Reading an acidic, leucine-lined site: notes on an antibody interface

The target is a DUF1871 domain-containing protein from Bacteroidota, and the binder is an antibody Fv. The site poses a mixed chemical problem. Acidic residues (Asp19, Glu28 and Glu59) sit among leucines (Leu18, Leu20 and Leu58), so a binder has to answer charge and greasy surface side by side. Next to them lies a helical patch of Gln35, Tyr48, Cys49 and Gln52, and the loop around Glu59 to Gly61 offers exposed backbone.

Binder residues carry the prefix H: (heavy chain) or L: (light chain); residues without a prefix belong to the target. Numbering runs sequentially along each chain, not by an antibody scheme. The structures and the binding changes alike are computed, by a model that scores predicted interfaces, and none is measured. Whether any of these designs really binds is unknown.

Target sequence: MKNIIKGINQILAEWDPLDLGGDISSDEYQSYVPQIMKHIKNEKSLTYCLEQIFINNLETGYDRNNDEHKKKLAAVVEKIIKLQT

Starting design: VH: QVQLQQSGPGLVKPSQTLSLTCGISGDSISNKLVIWNWLRQSPSRGLEWLGRTYYLGTWYNDYAVSMKSRITINPDTSRNQFSLQLNSVTPEDTAVYYCARKPRRGRPGIPAGFDVWGRGTLVTVSS VL: QSVLTQPPSASGTPGQRVTISCSGSSSFNEFIHVNWYQQVPGKPPKLLIYYNDERPSGVSDRFSGSKSGTSASLAISGLQSEDEADYYCEAYDASLDARVFGGGTKLTVL

Co-folded model of the target and the binder:
Amino acid sequence: MKNIIKGINQILAEWDPLDLGGDISSDEYQSYVPQIMKHIKNEKSLTYCLEQIFINNLETGYDRNNDEHKKKLAAVVEKIIKLQT
Amino acid sequence: QVQLQQSGPGLVKPSQTLSLTCGISGDSISNKLVIWNWLRQSPSRGLEWLGRTYYLGTWYNDYAVSMKSRITINPDTSRNQFSLQLNSVTPEDTAVYYCARKPRRGRPGIPAGFDVWGRGTLVTVSS
Amino acid sequence: QSVLTQPPSASGTPGQRVTISCSGSSSFNEFIHVNWYQQVPGKPPKLLIYYNDERPSGVSDRFSGSKSGTSASLAISGLQSEDEADYYCEAYDASLDARVFGGGTKLTVL
């Protein structure tokens, strides 16, 4: 349980969707981890959760109709799911 | 202390282009943690979000669907300002126009709403 | 014609508690966060509440926000004459892919 939380934070920091850079990115996204934890058991739910964080909170310009955006998000979802195995 | 200074003409003729500028002091237009927006307010339509510009390693723009065909928002990093152009105006475009800053929700305590507004510019579209 | 529906007016007397509602054409889900603004005549809107119930620094704790399933509410306790203003809610609308505002509520302090 504790390792999954740290793992999610590390995945978000490495992804760094706001392009903030190493030291800053390690702390900037951790506030989203509790919400993400609610959705980690269902890939579809987790995908939707991350999409909503990008659209509504981080406001990255994520476009559900953009294949490149979807591929990057899917890679993050895959990494988070793998933490559970 | 972040402040936004608006400038531009208050009277525009129908079919012409409305042009406004928003200068930024106390923050950088290239700040990756904030988004720069244009809005307007009229008695008939209320408050309307028009579009935004922001920097995430490159520049992005997003526009309201109803405005996409007529609107352009441009950042100017050398002057630390951003502009609004609205083409082919009609009297229905008469409104008070605002620029506004919106921080992204990255960490607790950051007010992730439109937290700093320009004073507003009344633009009247009339012959 | 506003996507977010607010009552056009509200009133109270000094010291009372007043609530202002905000509802969308569809339900607010867990990912839709509501902001509130106060606007005094002749001035731009001022951020009052963000993220459903959080207050910016400098905003009195007499102002509180909540969201319950299909609607959001702004509450003003200990009503004062200075609270007389227009109040707007704001949220993301998925069908428009845009942030939208309510039509506004004019609060009168009697």

Each round edits the best design so far. Before reading past the name of an edit, try to guess its result.

1. The edit is L:F31R, in CDR-L1. It is far inferior by the score, so the best design so far stays as it is. L:Phe31 packs against Gln35, Tyr48, Cys49 and Gln52, while its backbone hydrogen-bonds to Asn56. With arginine, the model no longer settles on a placement it trusts, so the new contacts can't be read. A likely reason is the loss of a large aromatic side chain from this patch.

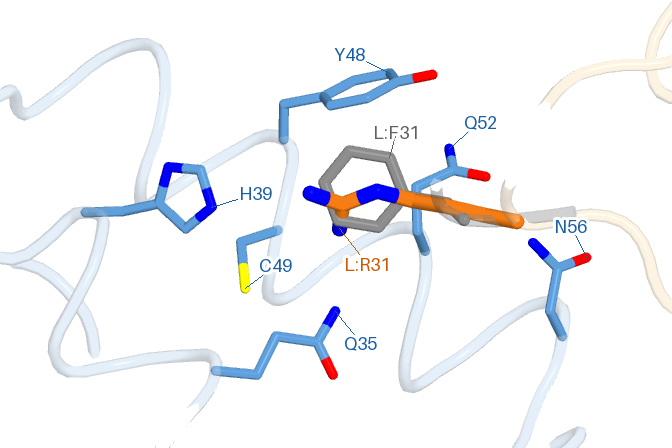
Close-up of L:F31R, with the old side chain gray, the new one orange, and the target's Gln35, His39, Tyr48, Cys49, Gln52 and Asn56 blue. Here and below, any dashes link polar atoms that lie close in one sampled model; the text goes by what most predictions agree on, which may be fewer bonds.

2. The edit is H:K32Y, in CDR-H1. Predicted binding is weaker, and the edit is dropped. H:Lys32 forms a salt bridge with Asp19, hydrogen-bonds to that residue's backbone, and packs on Asp19 and Leu20. Tyrosine only grazes Leu18 and Asp19, and nearby H:Leu33 loses its packing on Leu20. The probable cost is the positive charge facing Asp19, which tyrosine can't replace.

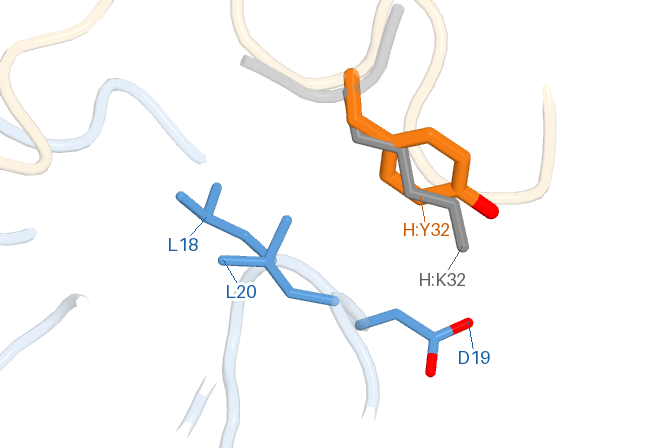
Close-up of H:K32Y beside the target's Leu18, Asp19 and Leu20.

3. The edit is L:Y92W, in CDR-L3. Predicted affinity is about the same, so the best design so far is unchanged. Tyrosine packs on Ile55 and Asn56, and so does tryptophan. Elsewhere L:Arg99 gains a salt bridge with Glu59, yet the score hardly moves. The unchanged packing is the simplest explanation for the level result.

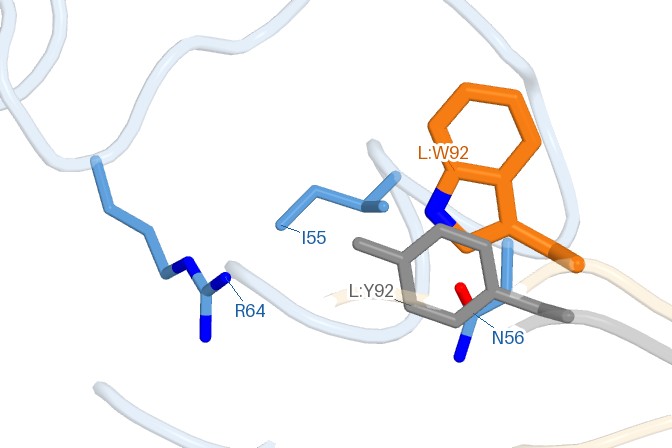
Close-up of L:Y92W beside the target's Ile55, Asn56 and Arg64.

4. The edit is L:F31V, back in CDR-L1. It is computed to be highly unfavorable and is not kept. Valine is nonpolar, like phenylalanine, but much smaller and not aromatic. Again the model gives no placement it trusts, so the contacts with Gln35, Tyr48, Cys49 and Gln52 can't be counted on. Since arginine and valine both fail in the prediction, being nonpolar is evidently not enough here; a large aromatic ring seems to be what matters.

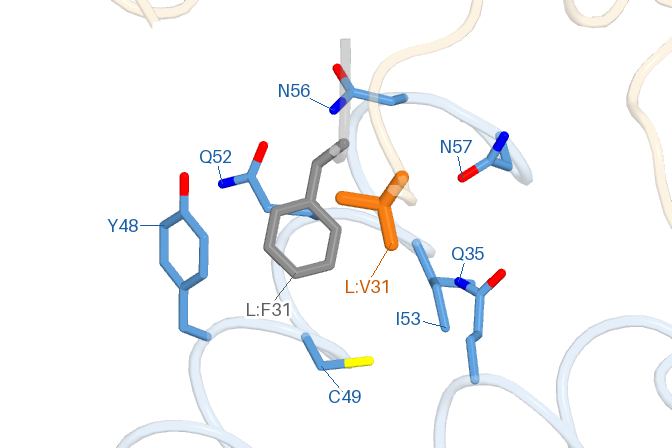
Close-up of L:F31V beside the target's Gln35, Tyr48, Cys49, Gln52, Ile53, Asn56 and Asn57.

5. The edit is H:R52Y, in CDR-H2. It is inferior by the score, and the arginine stays. H:Arg52 makes a salt bridge with Glu59; tyrosine merely brushes that residue. CDR-H3 shifts its contacts too: H:Gly106 gains a backbone-to-backbone hydrogen bond with Ser31, while H:Arg105 loses one with Asn57 and H:Pro108 no longer packs on Ser31. The lost charge pair may contribute, but with so much changing at once the contacts don't settle the cause.

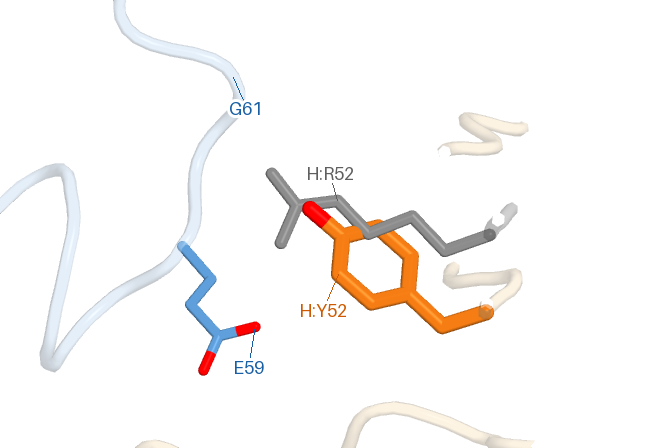
Close-up of H:R52Y beside the target's Glu59 and Gly61.

6. The edit is H:Y54G, also in CDR-H2. Predicted binding is stronger, and this edit is carried forward into a new best design. H:Tyr54 packs on Thr60, whereas glycine, with no side chain, makes no steady contact. Instead, H:Tyr60 now hydrogen-bonds through its side chain to the backbone of Glu59 and packs on Thr60 and Gly61. There are losses as well: H:Lys32 stops packing on Leu20, and the backbone hydrogen bond from H:Gly106 to Ser31 goes. Perhaps removing a bulky ring leaves room for H:Tyr60 to do the job better.

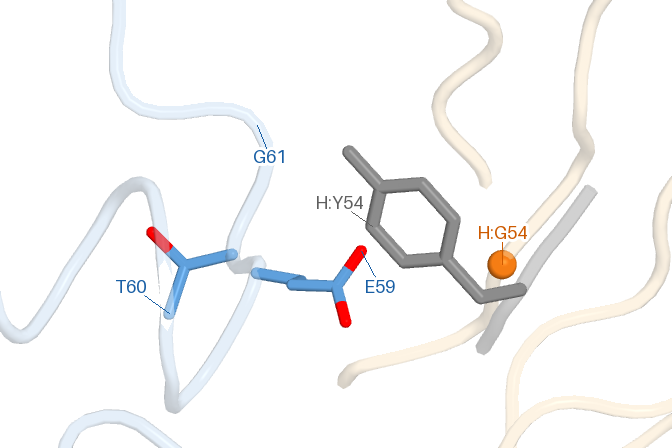
Close-up of H:Y54G beside the target's Glu59, Thr60 and Gly61.

7. The edit is L:Y92Q, in CDR-L3. The score barely distinguishes it from the best design so far, which stands. Glutamine still packs on Ile55 and Asn56, and L:Asp97 picks up a salt bridge with Arg64. Tyrosine, tryptophan and glutamine all keep the same packing, so an aromatic ring doesn't seem essential at this position.

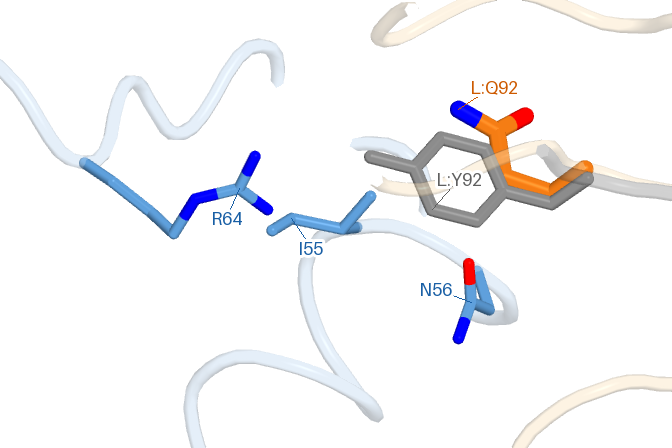
Close-up of L:Y92Q beside the target's Ile55, Asn56 and Arg64.

8. The edit is L:R99E, in CDR-L3. Predicted affinity is much lower, and the edit is rejected. L:Arg99 makes only light contact with Asn56 and Glu59. Glutamate puts a negative charge close to the negative Glu59, and repulsion between them is the likely problem. Two contacts appear elsewhere, H:Lys32 packing on Leu20 and a backbone hydrogen bond from H:Gly106 to Ser31, but they don't rescue the result.

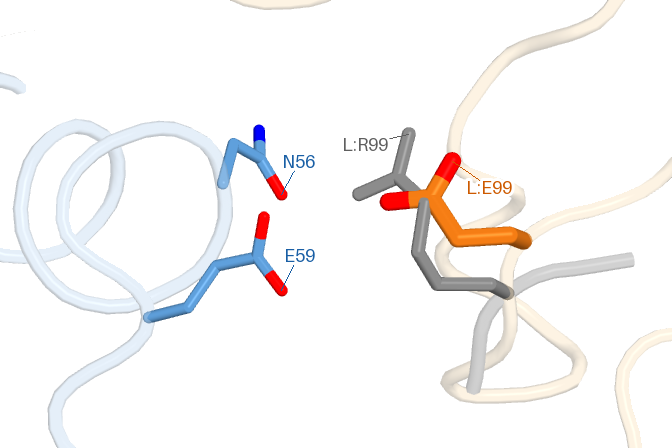
Close-up of L:R99E beside the target's Asn56 and Glu59.

9. The edit is L:I32L, in CDR-L1. It is neither favorable nor unfavorable by the computation, so nothing is carried forward. Isoleucine touches Asn56 only lightly, and leucine does the same. The two side chains are equal in size and both nonpolar, so a flat result is unsurprising.

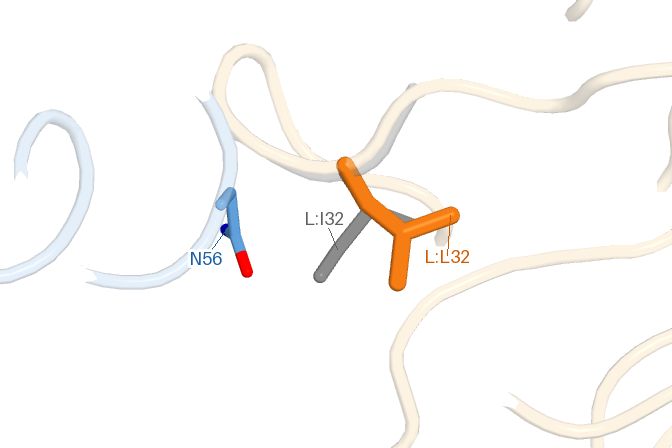
Close-up of L:I32L beside the target's Asn56.

10. The edit is H:G106I, in CDR-H3. It is superior by the score and becomes part of the best design so far, alongside H:Y54G. H:Gly106 lies near Leu18, Glu28, Tyr29, Ser31, Tyr32 and Leu58 but makes only faint contact. Isoleucine packs on Leu18 and Glu28, and its backbone hydrogen-bonds to Ser31. In exchange, H:Leu33 loses packing on Leu20, H:Arg107 on Glu28, and H:Pro108 on Ser31. The gain probably comes from giving Leu18 a nonpolar partner where there was no side chain.

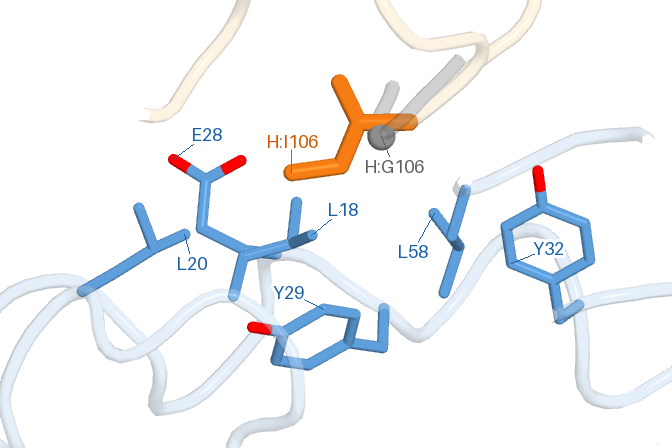
Close-up of H:G106I beside the target's Leu18, Leu20, Glu28, Tyr29, Tyr32 and Leu58.

11. The edit is H:I106V, at the position just changed. Predicted binding is about equal, and isoleucine remains. Valine keeps the packing on Leu18 and Glu28 and the backbone hydrogen bond to Ser31. H:Pro108 regains its packing on Ser31, and L:Glu30 gains a salt bridge with Lys38, without a clear benefit. Either branched, nonpolar side chain appears to suit this spot.

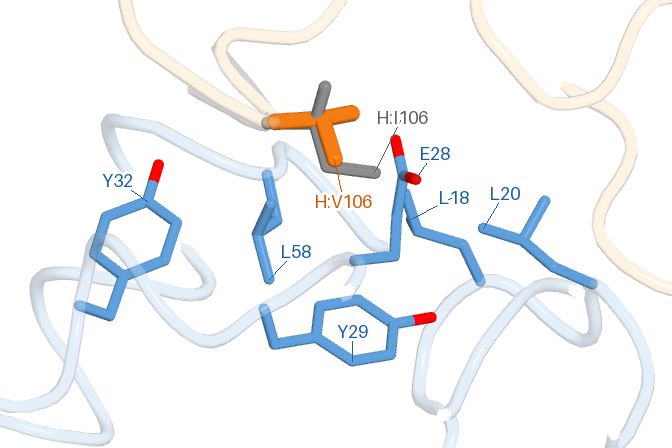
Close-up of H:I106V beside the target's Leu18, Leu20, Glu28, Tyr29, Tyr32 and Leu58.

12. The edit is H:L56D, in CDR-H2. Its predicted affinity matches that of the best design so far, which is retained. H:Leu56 packs on Leu18 and Thr60. Aspartate still packs on Leu18, loses Thr60, and hydrogen-bonds through its side chain to the backbone of Gly61. H:Arg52 also gains a hydrogen bond to the backbone of Thr60, and L:Asp97 a salt bridge with Arg64. A fair inference is that new polar contacts offset the lost nonpolar one.

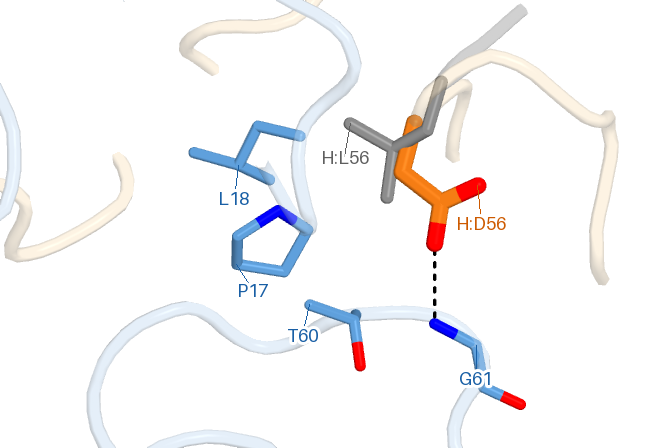
Close-up of H:L56D beside the target's Pro17, Leu18, Thr60 and Gly61.

13. The edit is L:D97Q, in CDR-L3. The score is essentially unmoved, and aspartate stays. Neither side chain makes a steady contact with the target in this design, so removing the negative charge costs nothing visible.

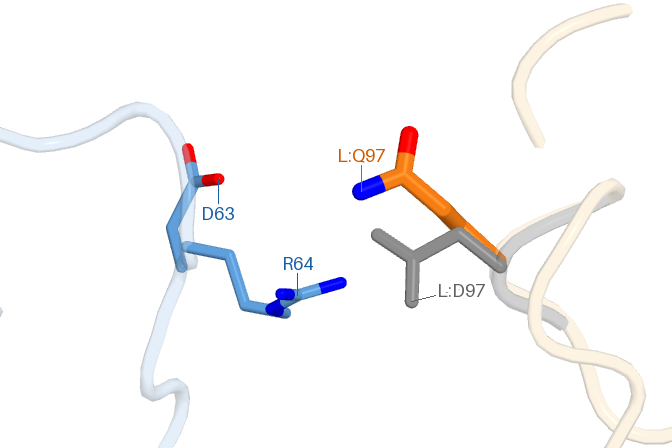
Close-up of L:D97Q beside the target's Asp63 and Arg64.

14. The edit is H:I35T, in CDR-H1. It is computed to be neutral, so isoleucine is kept. H:Ile35 packs on Glu59, while the smaller, more polar threonine just touches it. Nonpolar packing against a charged residue may be worth little here.

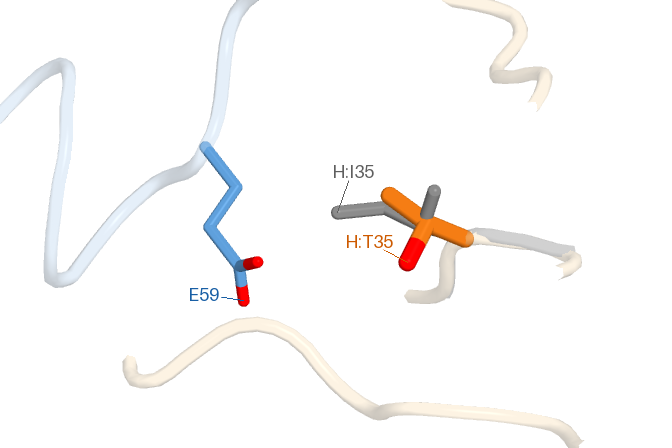
Close-up of H:I35T beside the target's Glu59.

15. The edit is H:Y60R, in CDR-H2. Predicted binding is weaker, and tyrosine stays. H:Tyr60 hydrogen-bonds to the backbone of Glu59 and packs on Thr60 and Gly61. Arginine keeps only a hydrogen bond, now to the backbone of Thr60. The lost packing is the likely cost, and a positive charge in this acidic neighborhood doesn't make up for it.

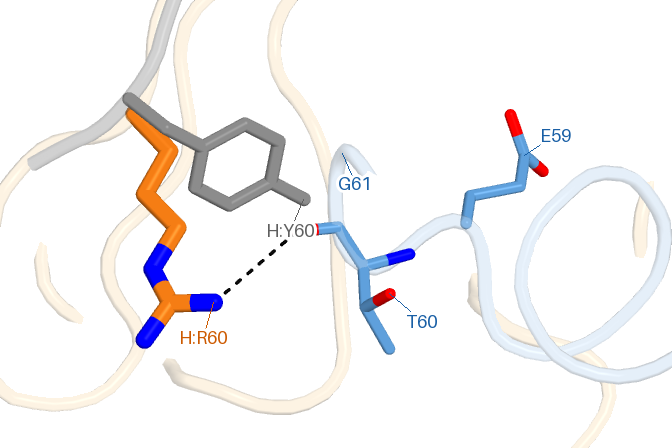
Close-up of H:Y60R beside the target's Glu59, Thr60 and Gly61.

16. The edit is H:R52N, in CDR-H2. It scores on a par with the best design so far, which doesn't change. Asparagine gives up the salt bridge with Glu59 and finds no steady contact in its place. Losing that charge pair therefore can't by itself explain the weaker prediction for H:R52Y, which was also tried in an earlier background. The contacts leave the difference open.

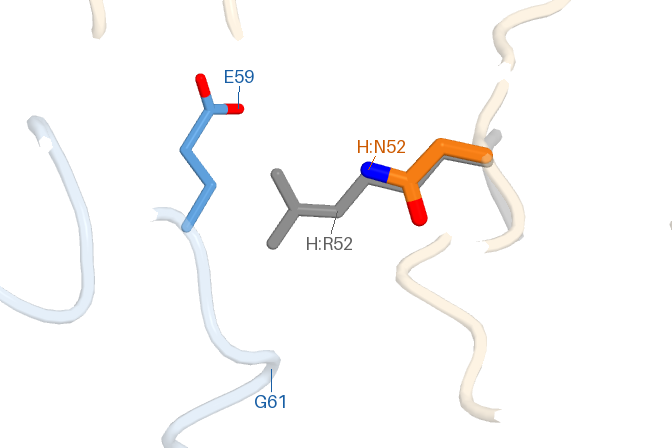
Close-up of H:R52N beside the target's Glu59 and Gly61.

17. The edit is H:K32Y again, now tested in the improved background. It is once more inferior by the score, and lysine stays. H:Lys32 holds Asp19 by a salt bridge and a hydrogen bond to its backbone. Tyrosine packs on Leu20 instead, and H:Pro108 regains packing on Ser31, but neither compensates. As before, the missing positive charge is the likeliest reason.

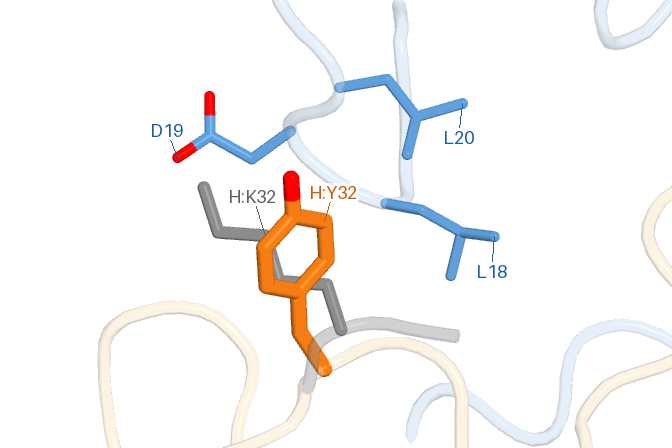
Close-up of H:K32Y beside the target's Leu18, Asp19 and Leu20.

The overall best design is the start plus H:Y54G + H:G106I, and its predicted binding is far stronger than that of the start.

Final design: VH: QVQLQQSGPGLVKPSQTLSLTCGISGDSISNKLVIWNWLRQSPSRGLEWLGRTGYLGTWYNDYAVSMKSRITINPDTSRNQFSLQLNSVTPEDTAVYYCARKPRRIRPGIPAGFDVWGRGTLVTVSS VL: QSVLTQPPSASGTPGQRVTISCSGSSSFNEFIHVNWYQQVPGKPPKLLIYYNDERPSGVSDRFSGSKSGTSASLAISGLQSEDEADYYCEAYDASLDARVFGGGTKLTVL

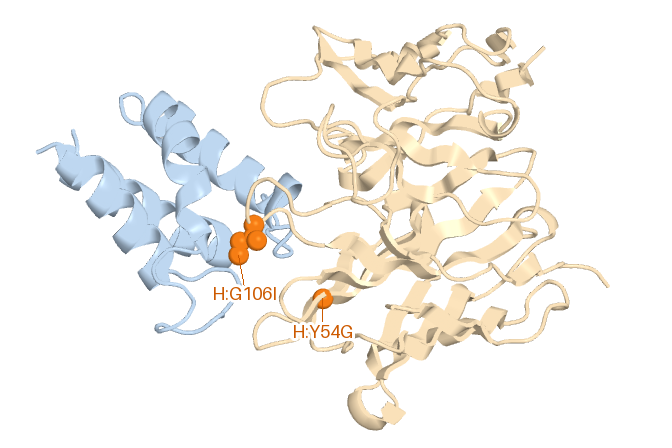
The whole final complex, with the target pale blue, the binder pale orange, and the side chains that differ from the start shown as orange spheres.

What does this target want from a binder? The predictions most clearly favor a large aromatic side chain at L:31, against Gln35, Tyr48, Cys49 and Gln52. They favor a positive charge at H:32 to meet Asp19, and a branched nonpolar side chain at H:106, where it reaches Leu18. Around Thr60, they favor glycine over tyrosine at H:54 and tyrosine over arginine at H:60.

Other positions look forgiving: L:92, L:32, L:97, H:35 and H:56 each accept the changes tried. H:52 is less certain, since asparagine is tolerated but tyrosine is not. H:Lys102, H:Arg104, H:Arg105 and H:Arg107 contact the acidic residues, leucines and backbone in the final model, but no edit tests them.

The predictions advise against a negative charge at L:99, close to Glu59, and against trading the aromatic ring at L:31 for a small or charged side chain. Extra contacts alone are a poor guide: several edits gain them without any predicted benefit.